The starting design was a 76-residue minibinder modelled against the C-terminal domain of FtsQ/DivIB, a bacterial cell division protein, from an unclassified member of the Hydrogenophilales.

Target sequence: MVVSLVEQVPVARWNDNALVNGEGGVFVAAASGALPRLSGPEESSAEVVAAYQRYQTALKPLDMNIAELRLSPRRAWWIRLDNGMELALGRQQTDARLARFVLFYPRLLSAQAVTHIAPVKALGSAMAEGGILKPAAPIIPLSVDLRYADGFAVRMPNGVSPFKPSTS

Starting binder: DLPDEISEEDLKKLGNAVIIEKDGFSYLRNIDPKKPYEVQIFDKNGNPITDPKEITKKELSSFIRRFLRSRAKRDD

This is the structural model for those sequences.
Amino acid sequence: MVVSLVEQVPVARWNDNALVNGEGGVFVAAASGALPRLSGPEESSAEVVAAYQRYQTALKPLDMNIAELRLSPRRAWWIRLDNGMELALGRQQTDARLARFVLFYPRLLSAQAVTHIAPVKALGSAMAEGGILKPAAPIIPLSVDLRYADGFAVRMPNGVSPFKPSTS
Amino acid sequence: DLPDEISEEDLKKLGNAVIIEKDGFSYLRNIDPKKPYEVQIFDKNGNPITDPKEITKKELSSFIRRFLRSRAKRDD
């Protein structure tokens, strides 16, 4: 065995049955259970790995990790984060769209948690229920659609309102 | 003229929205399209400028018209 062979160090799973290294090289080996999942057209592995690295870096201020990154046959990008949230980045300006999400998502959480409508906060915090309830964890959106020029759409879990009752 | 009504299917797809403006953002919320939508305006740091306010379906259509048009279908 030649010791000088390039060692195949996977950074992710690739499509159904392969692994991918940090340069986009695809190889078949026993899968680790801890790797993120990348997928896309077979010829796109280097591009998808590069995007994964860029998007993961962009998400660092939120302390969020990519569990899955997809590039569709029509070249649309889609992310599932390790907290379960899904991001639709679309086909164009995806780095800018993700940066916008990173910039505004903490402001959205802050608006939900600390609005001066505290007697009517909808987040189920102890303050909204007379202050004797334990603090509630932030409610994580199911998905965020970033494919808008001037904002993003947020889908919340079934029937969940970010504002607790009577914020009429 | 644009339609006065947004379909219930389009509203379900929209859900809540963050609409980014020059000096802040608007947070539009409602998960149930059969109930009134609310809007609240925030400065760019996330501090509320207004209280939440209910808006009618007609006001909603007028308020979010540009936002909805900005999503190109081929952007899928």

The binder's first strand lay along a target strand, with N16, V18 and I20 making backbone hydrogen bonds to target V154, F152 and D150. Its second strand rested on target F104, R107, L108, P162 and F163. Binder F67, in the second helix, sat against target Y148, G151 and F152, and the charged tail reached target R97, D145 and R147. All structures and binding effects described here were computed, and none was measured.

## Candidate 1: F25W, F67H, S70Y

F25W, F67H and S70Y, placed in the starting template, shifted predicted binding very unfavorably. Binder F25 had lain against target F104 and R107, F67 against Y148, G151 and F152, and S70 against A149. The variant could not be placed reliably, so its contacts were unknown. Added bulk at 25 and 70 or added polarity at 67 could each have been responsible.

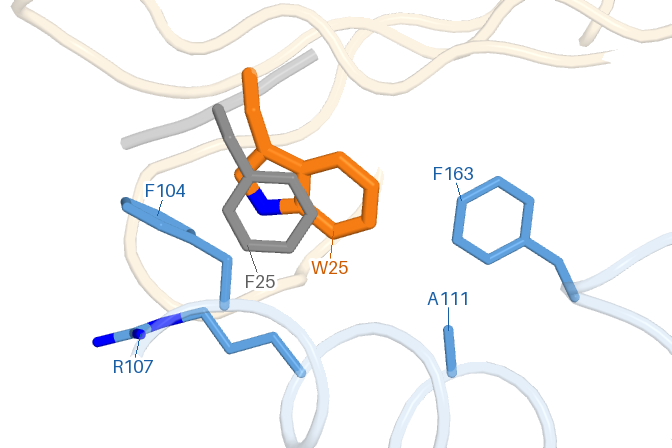
Binder F25W near target F104, R107, A111 and F163, with the old side chain gray, the new one orange and target residues blue. These views use one predicted model apiece and draw its polar contacts as dashes; the description keeps to bonds found in a majority of the models.

## Candidate 2: F25L, E38F, F67V

Given F25L, E38F and F67V, the model expected diminished binding. Binder E38, in the third strand, had only grazed target F163, whereas both phenylalanines had been seated on the target. No dependable arrangement emerged. Leucine and valine preserve hydrophobicity but lack a broad aromatic face, which may have mattered, although the three effects could not be separated.

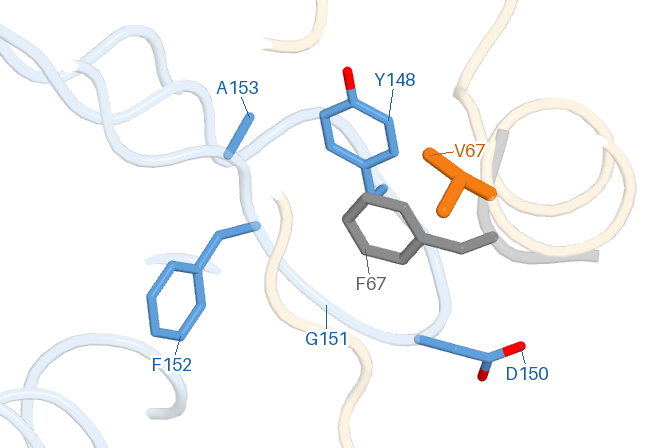
Binder F67V near target Y148, G151 and F152.

## Candidate 3: R29K, I31E, F67W

Once R29K, I31E and F67W were adopted, the binder was predicted to bind more loosely. Binder R29 had hydrogen-bonded to target S161 and leaned on P162 and F163, while I31 had touched G159 and V160. The new complex was too uncertain to read. Possible costs included a charge at a nonpolar contact and an oversized ring at 67.

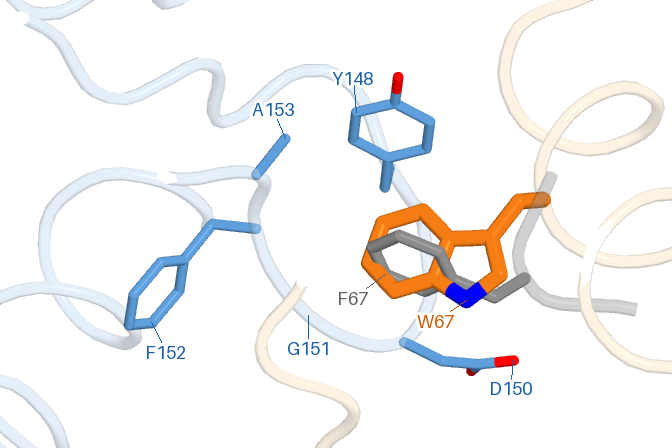
Binder F67W near target Y148, G151 and F152.

## Candidate 4: F42N

For the F42N variant, binding probably deteriorated sharply. Binder F42, in the third strand, had rested on target A111, and with asparagine there the model found no convincing placement. This lone substitution suggested that the position needed a large nonpolar group, whether to cover the target or to support the binder's own fold.

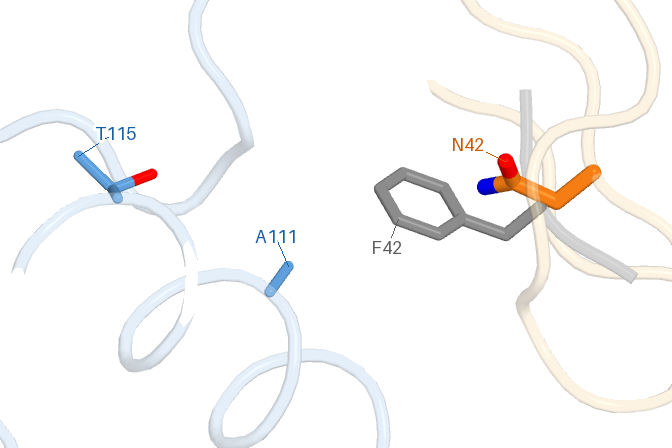
Binder F42N near target A111 and T115.

## Candidate 5: V39I

V39I likely favored complex formation, and this candidate became the template. Neither valine nor isoleucine at this third-strand position made lasting contact with the target, but binder R66 gained a salt bridge to target D150. The extra methylene may have adjusted packing within the binder, though the contacts did not establish a mechanism.

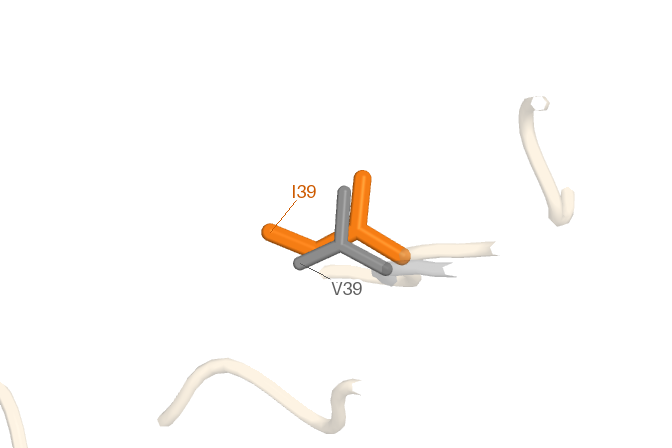
Binder V39I, with no target residue close enough to be drawn.

## Candidate 6: F67Y

Applied to this template, F67Y was predicted to be strongly detrimental to binding. Phenylalanine had fitted against target Y148, G151, F152 and A153. Tyrosine stayed against Y148 and F152 and hydrogen-bonded to the backbone of F152 and A153, but the binder moved, losing the bridge from its R66 to target D150 and the packing of its S70 on target A149. The site apparently had little room for the hydroxyl, so new hydrogen bonds did not mean a better fit.

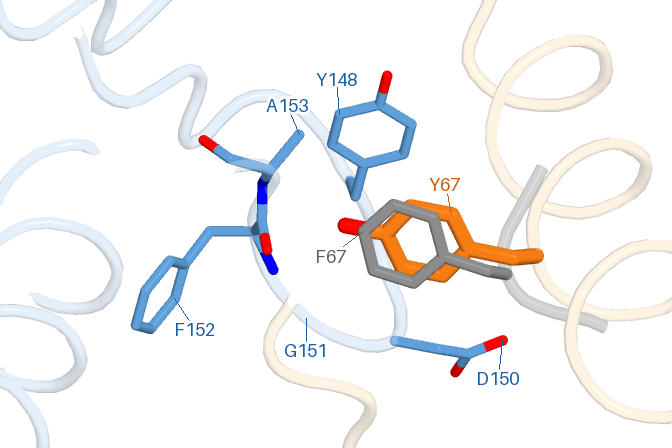
Binder F67Y near target Y148, G151, F152 and A153.

## Candidate 7: Y27F, F67Y, S70T

Introducing Y27F, F67Y and S70T into the template moved computed binding in a markedly unfavorable direction. Binder Y27 had contacted target L108, and S70 had hydrogen-bonded to the backbone of target A149 and D150. The variant had no trustworthy modelled position. Because F67Y had been so costly alone, the result said little about the other two substitutions.

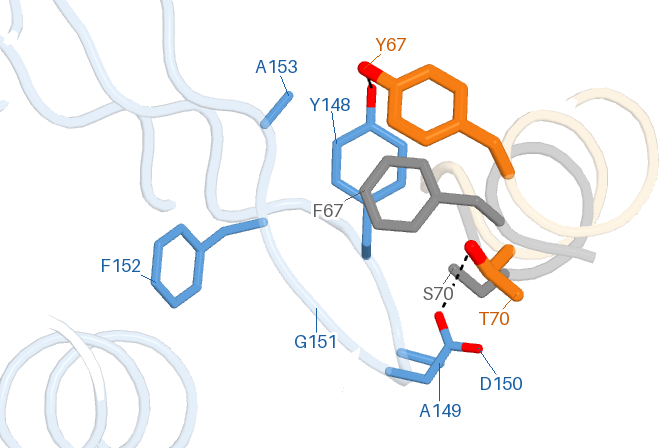
Binder F67Y and S70T near target Y148, A149, D150 and F152.

## Candidate 8: R29L, T50S, D75E

With R29L, T50S and D75E, the model expected greatly improved binding, and all three were carried forward. Binder R29 had no stable target contact in the template, and leucine just brushed target F163. Loop position 50 remained off the interface. Binder E75, like the shorter aspartate, formed a salt bridge with target R97, hydrogen-bonded to the R91 backbone and lay against R147.

The larger change was in how the binder sat. Its V18 left target F152, its I20 left R100, and its N16 gained contacts with R155 and M156. In the new template, binder A17 paired with target V154 and E21 with D150, suggesting that the strand had slid by one residue. That repositioning may explain the gain, but no single substitution could be credited.

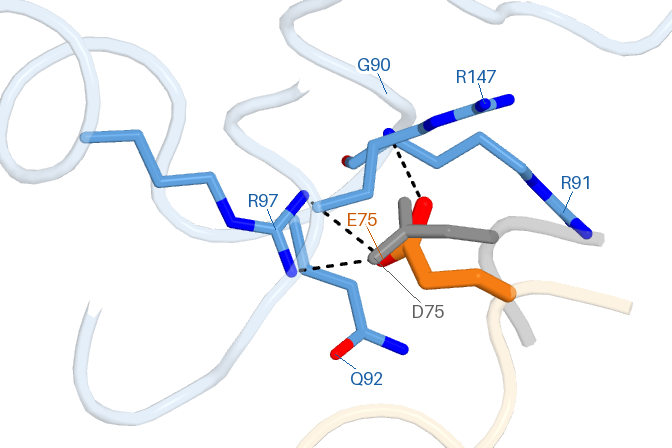
Binder D75E near target R91, R97 and R147.

## Candidate 9: A17Y, V18H

After A17Y and V18H were introduced, the binder was predicted to hold the target much more loosely. Both lay in the pairing strand. Binder Y17 kept the backbone bond to target V154 and extended from P162 to M156, V160 and F163, while H18 touched A153 as valine had. Elsewhere, binder Q40 and D51 gained hydrogen bonds to target K164 and S166, but K35 lost target G159 and F42 lost R107. The bulky tyrosine may have displaced neighboring contacts, or histidine may have suited the nonpolar A153 poorly.

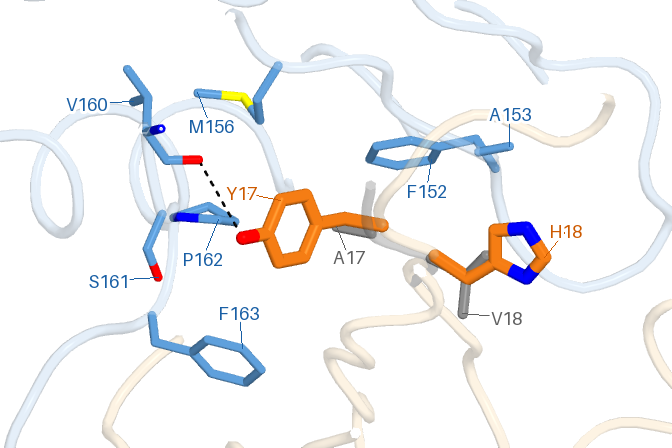
Binder A17Y and V18H near target F152, A153, M156, P162 and F163.

## Candidate 10: D51N

For the D51N variant, binding probably persisted about unchanged, and the template was kept. Neither side chain at this loop position engaged the target consistently, so removing the charge plausibly mattered little. Minor contacts were traded elsewhere, with binder S26 gaining a hydrogen bond to target R107 and G46 losing one.

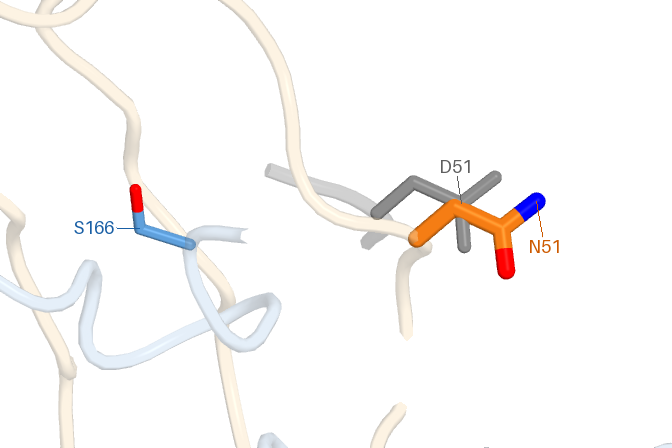
Binder D51N near target S166.

## Candidate 11: Q40L, I55V

Q40L with I55V likely left complex formation unaffected, and neither was retained. Binder Q40, in the third strand, had lain against target F163, and leucine kept that contact while adding A111. Loop position 55 stayed clear of the target. Leucine suited this nonpolar surface chemically, but small losses, including binder E21's packing on target R100, may have offset any benefit.

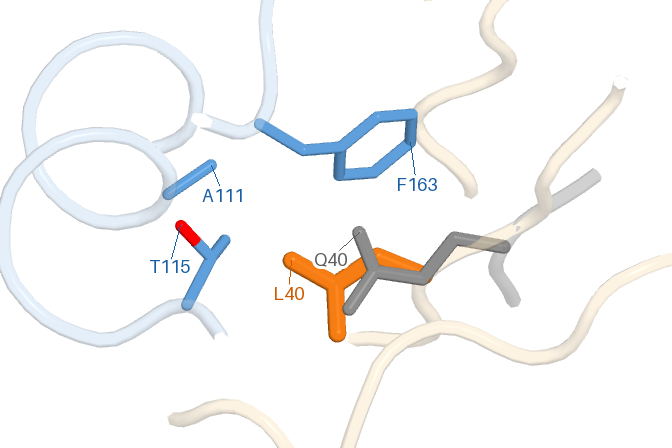
Binder Q40L near target A111, T115 and F163.

## Candidate 12: L14F, E21R, R74K

In this binder, L14F, E21R and R74K were together predicted to be neutral for binding, so the template stood. Binder position 14, in the first helix, skimmed the target either way, and K74 made a backbone hydrogen bond to target R91. E21R replaced a salt bridge to target R100 with neighboring positive charges, yet kept the backbone bond to D150 and added packing on F104. Strand pairing therefore seemed more important here than charge, although the other substitutions could have compensated.

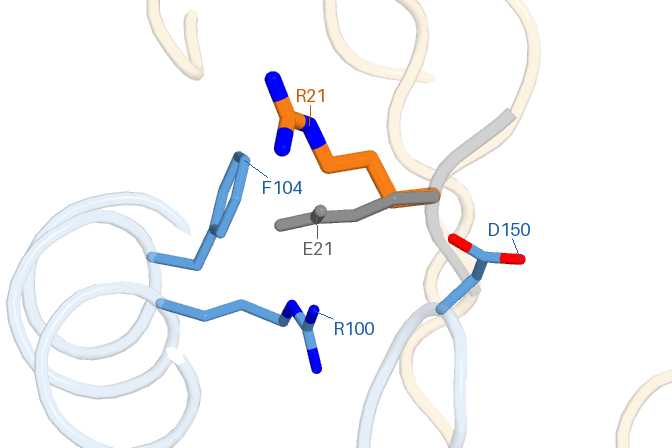
Binder E21R near target R100, F104 and D150.

## Candidate 13: E5I, V18L

E5I and V18L, when placed in the template, favorably shifted predicted binding, and both were carried forward. Binder position 5, in a loop, had no persistent target contact before or after. L18 rested on target A153 as valine had, while binder I19 gained contact with target L108 and F67 with D150. Binder S70 lost a backbone bond to target A149. Leucine may have seated the strand more snugly, but a contribution from E5I could not be excluded.

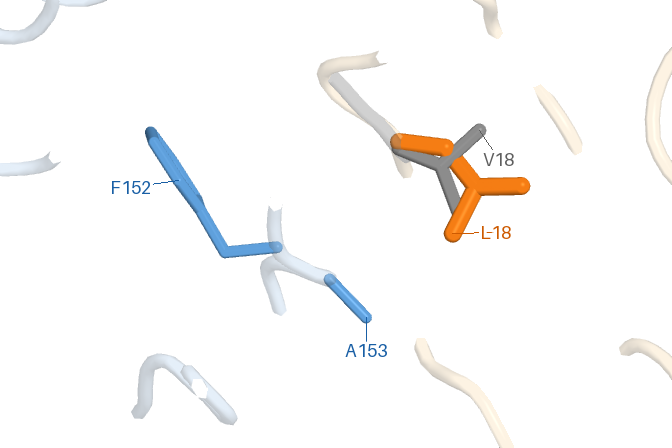
Binder V18L near target F152 and A153.

## Candidate 14: G15K

Given G15K, the model expected weaker binding, and the substitution was dropped. Binder G15, in the loop before the pairing strand, had scarcely met target V154 and R155. Lysine hydrogen-bonded to target S143 and lay along A153, V154 and R155. However, the backbones of binder K12 and K13 lost their bonds to target R155, and I19 left L108. Glycine probably allowed a close approach that a long, positive side chain disturbed.

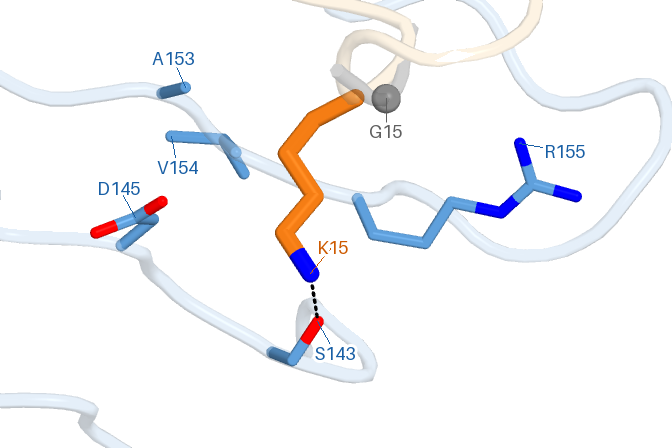
Binder G15K near target S143, A153, V154 and R155.

## Candidate 15: N16G, D76E

Once N16G and D76E were adopted, the binder was predicted to bind about as before, and the template stayed. Binder N16 had hydrogen-bonded to target V154 and M156, and glycine gave up those bonds. Neighboring G15 gained a backbone bond to target M156, perhaps compensating. The binder's terminal residue made only glancing contact as either acid.

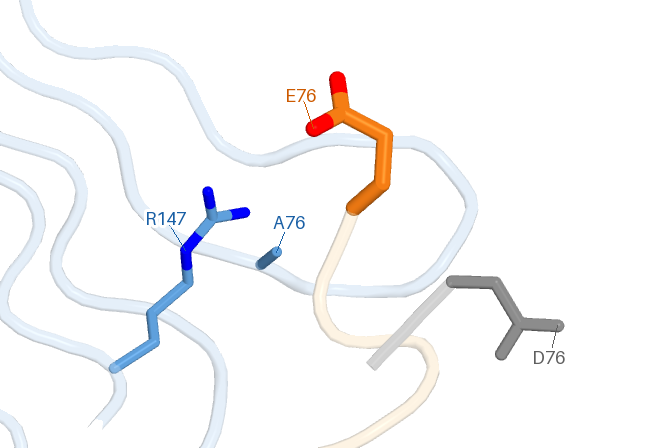
Binder D76E near target A76 and R147, with the old binder laid onto the new pose.

## Candidate 16: L28F, F67K, A72R

For the variant with L28F, F67K and A72R, binding probably deteriorated greatly. Binder F28, in the second strand, kept target L108 and F163 but exchanged P162 for A111. Binder R72 lost alanine's faint contact with target R147. K67 only grazed target D150, abandoning Y148, G151 and F152. Losing that aromatic packing was a plausible main cause, consistent with the earlier changes at 67, though it was not isolated here.

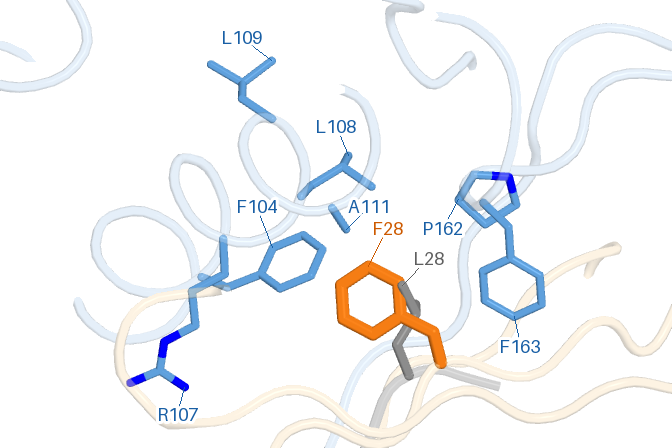
Binder L28F near target L108, A111, P162 and F163.

## Candidate 17: E38Q, S70A, R74D

E38Q, S70A and R74D likely left complex formation much as it was, and were not kept. Binder Q38 rested on target F163 as glutamate had. A70 lacked serine's hydroxyl but bonded to target A149 through its backbone. Binder position 74 kept its backbone bond to target R91 despite the charge reversal. These contacts apparently depended little on side-chain identity.

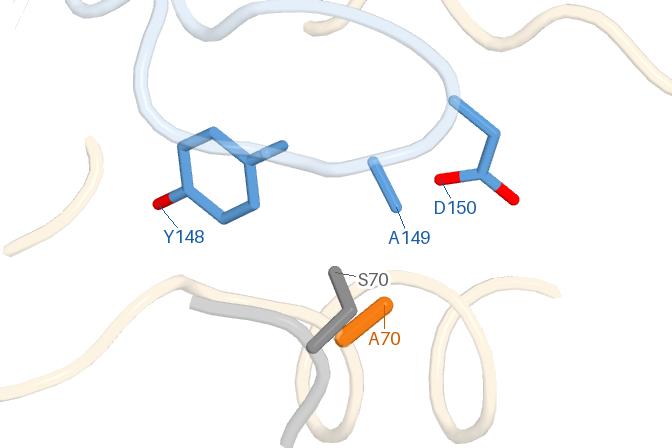
Binder S70A near target Y148, A149 and D150.

## The final design

The best design was candidate 13, which carried E5I, V18L, R29L, V39I, T50S and D75E. It was predicted to bind far better than the starting design, with a confidently modelled interface.

Final binder: DLPDIISEEDLKKLGNALIIEKDGFSYLLNIDPKKPYEIQIFDKNGNPISDPKEITKKELSSFIRRFLRSRAKRED

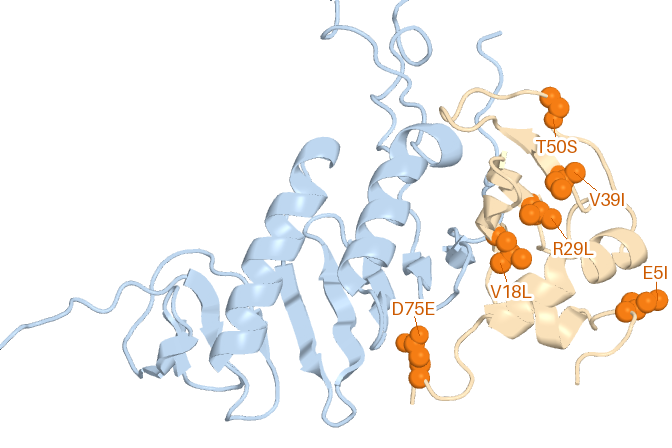
The final complex, with the target pale blue, the binder pale orange and side chains that differ from the start shown as orange spheres.

## What this target wants

The predictions favored a binder strand paired with target V154, F152 and D150, here through binder A17, I19 and E21. They favored keeping glycine at binder 15 and a small side chain at 17, with aliphatic residues at 18 and 19. Binder L28 and F42 supplied nonpolar cover for target L108, and L28 also reached P162 and F163.

The clearest preference was for phenylalanine at binder 67, against target Y148, G151 and F152. Every candidate that replaced it fared worse, though only tyrosine was tested alone. In the tail, the favored design paired binder R71 with target D145 and an acid at 75 with target R97.

Binder positions 16, 21, 38, 40, 51 and 74 appeared more tolerant, mostly on the evidence of combined substitutions. The predictions argued against a small polar residue at 42, lysine at 15, the pairing of tyrosine at 17 with histidine at 18, and more generally against adding side-chain contacts at the expense of established ones.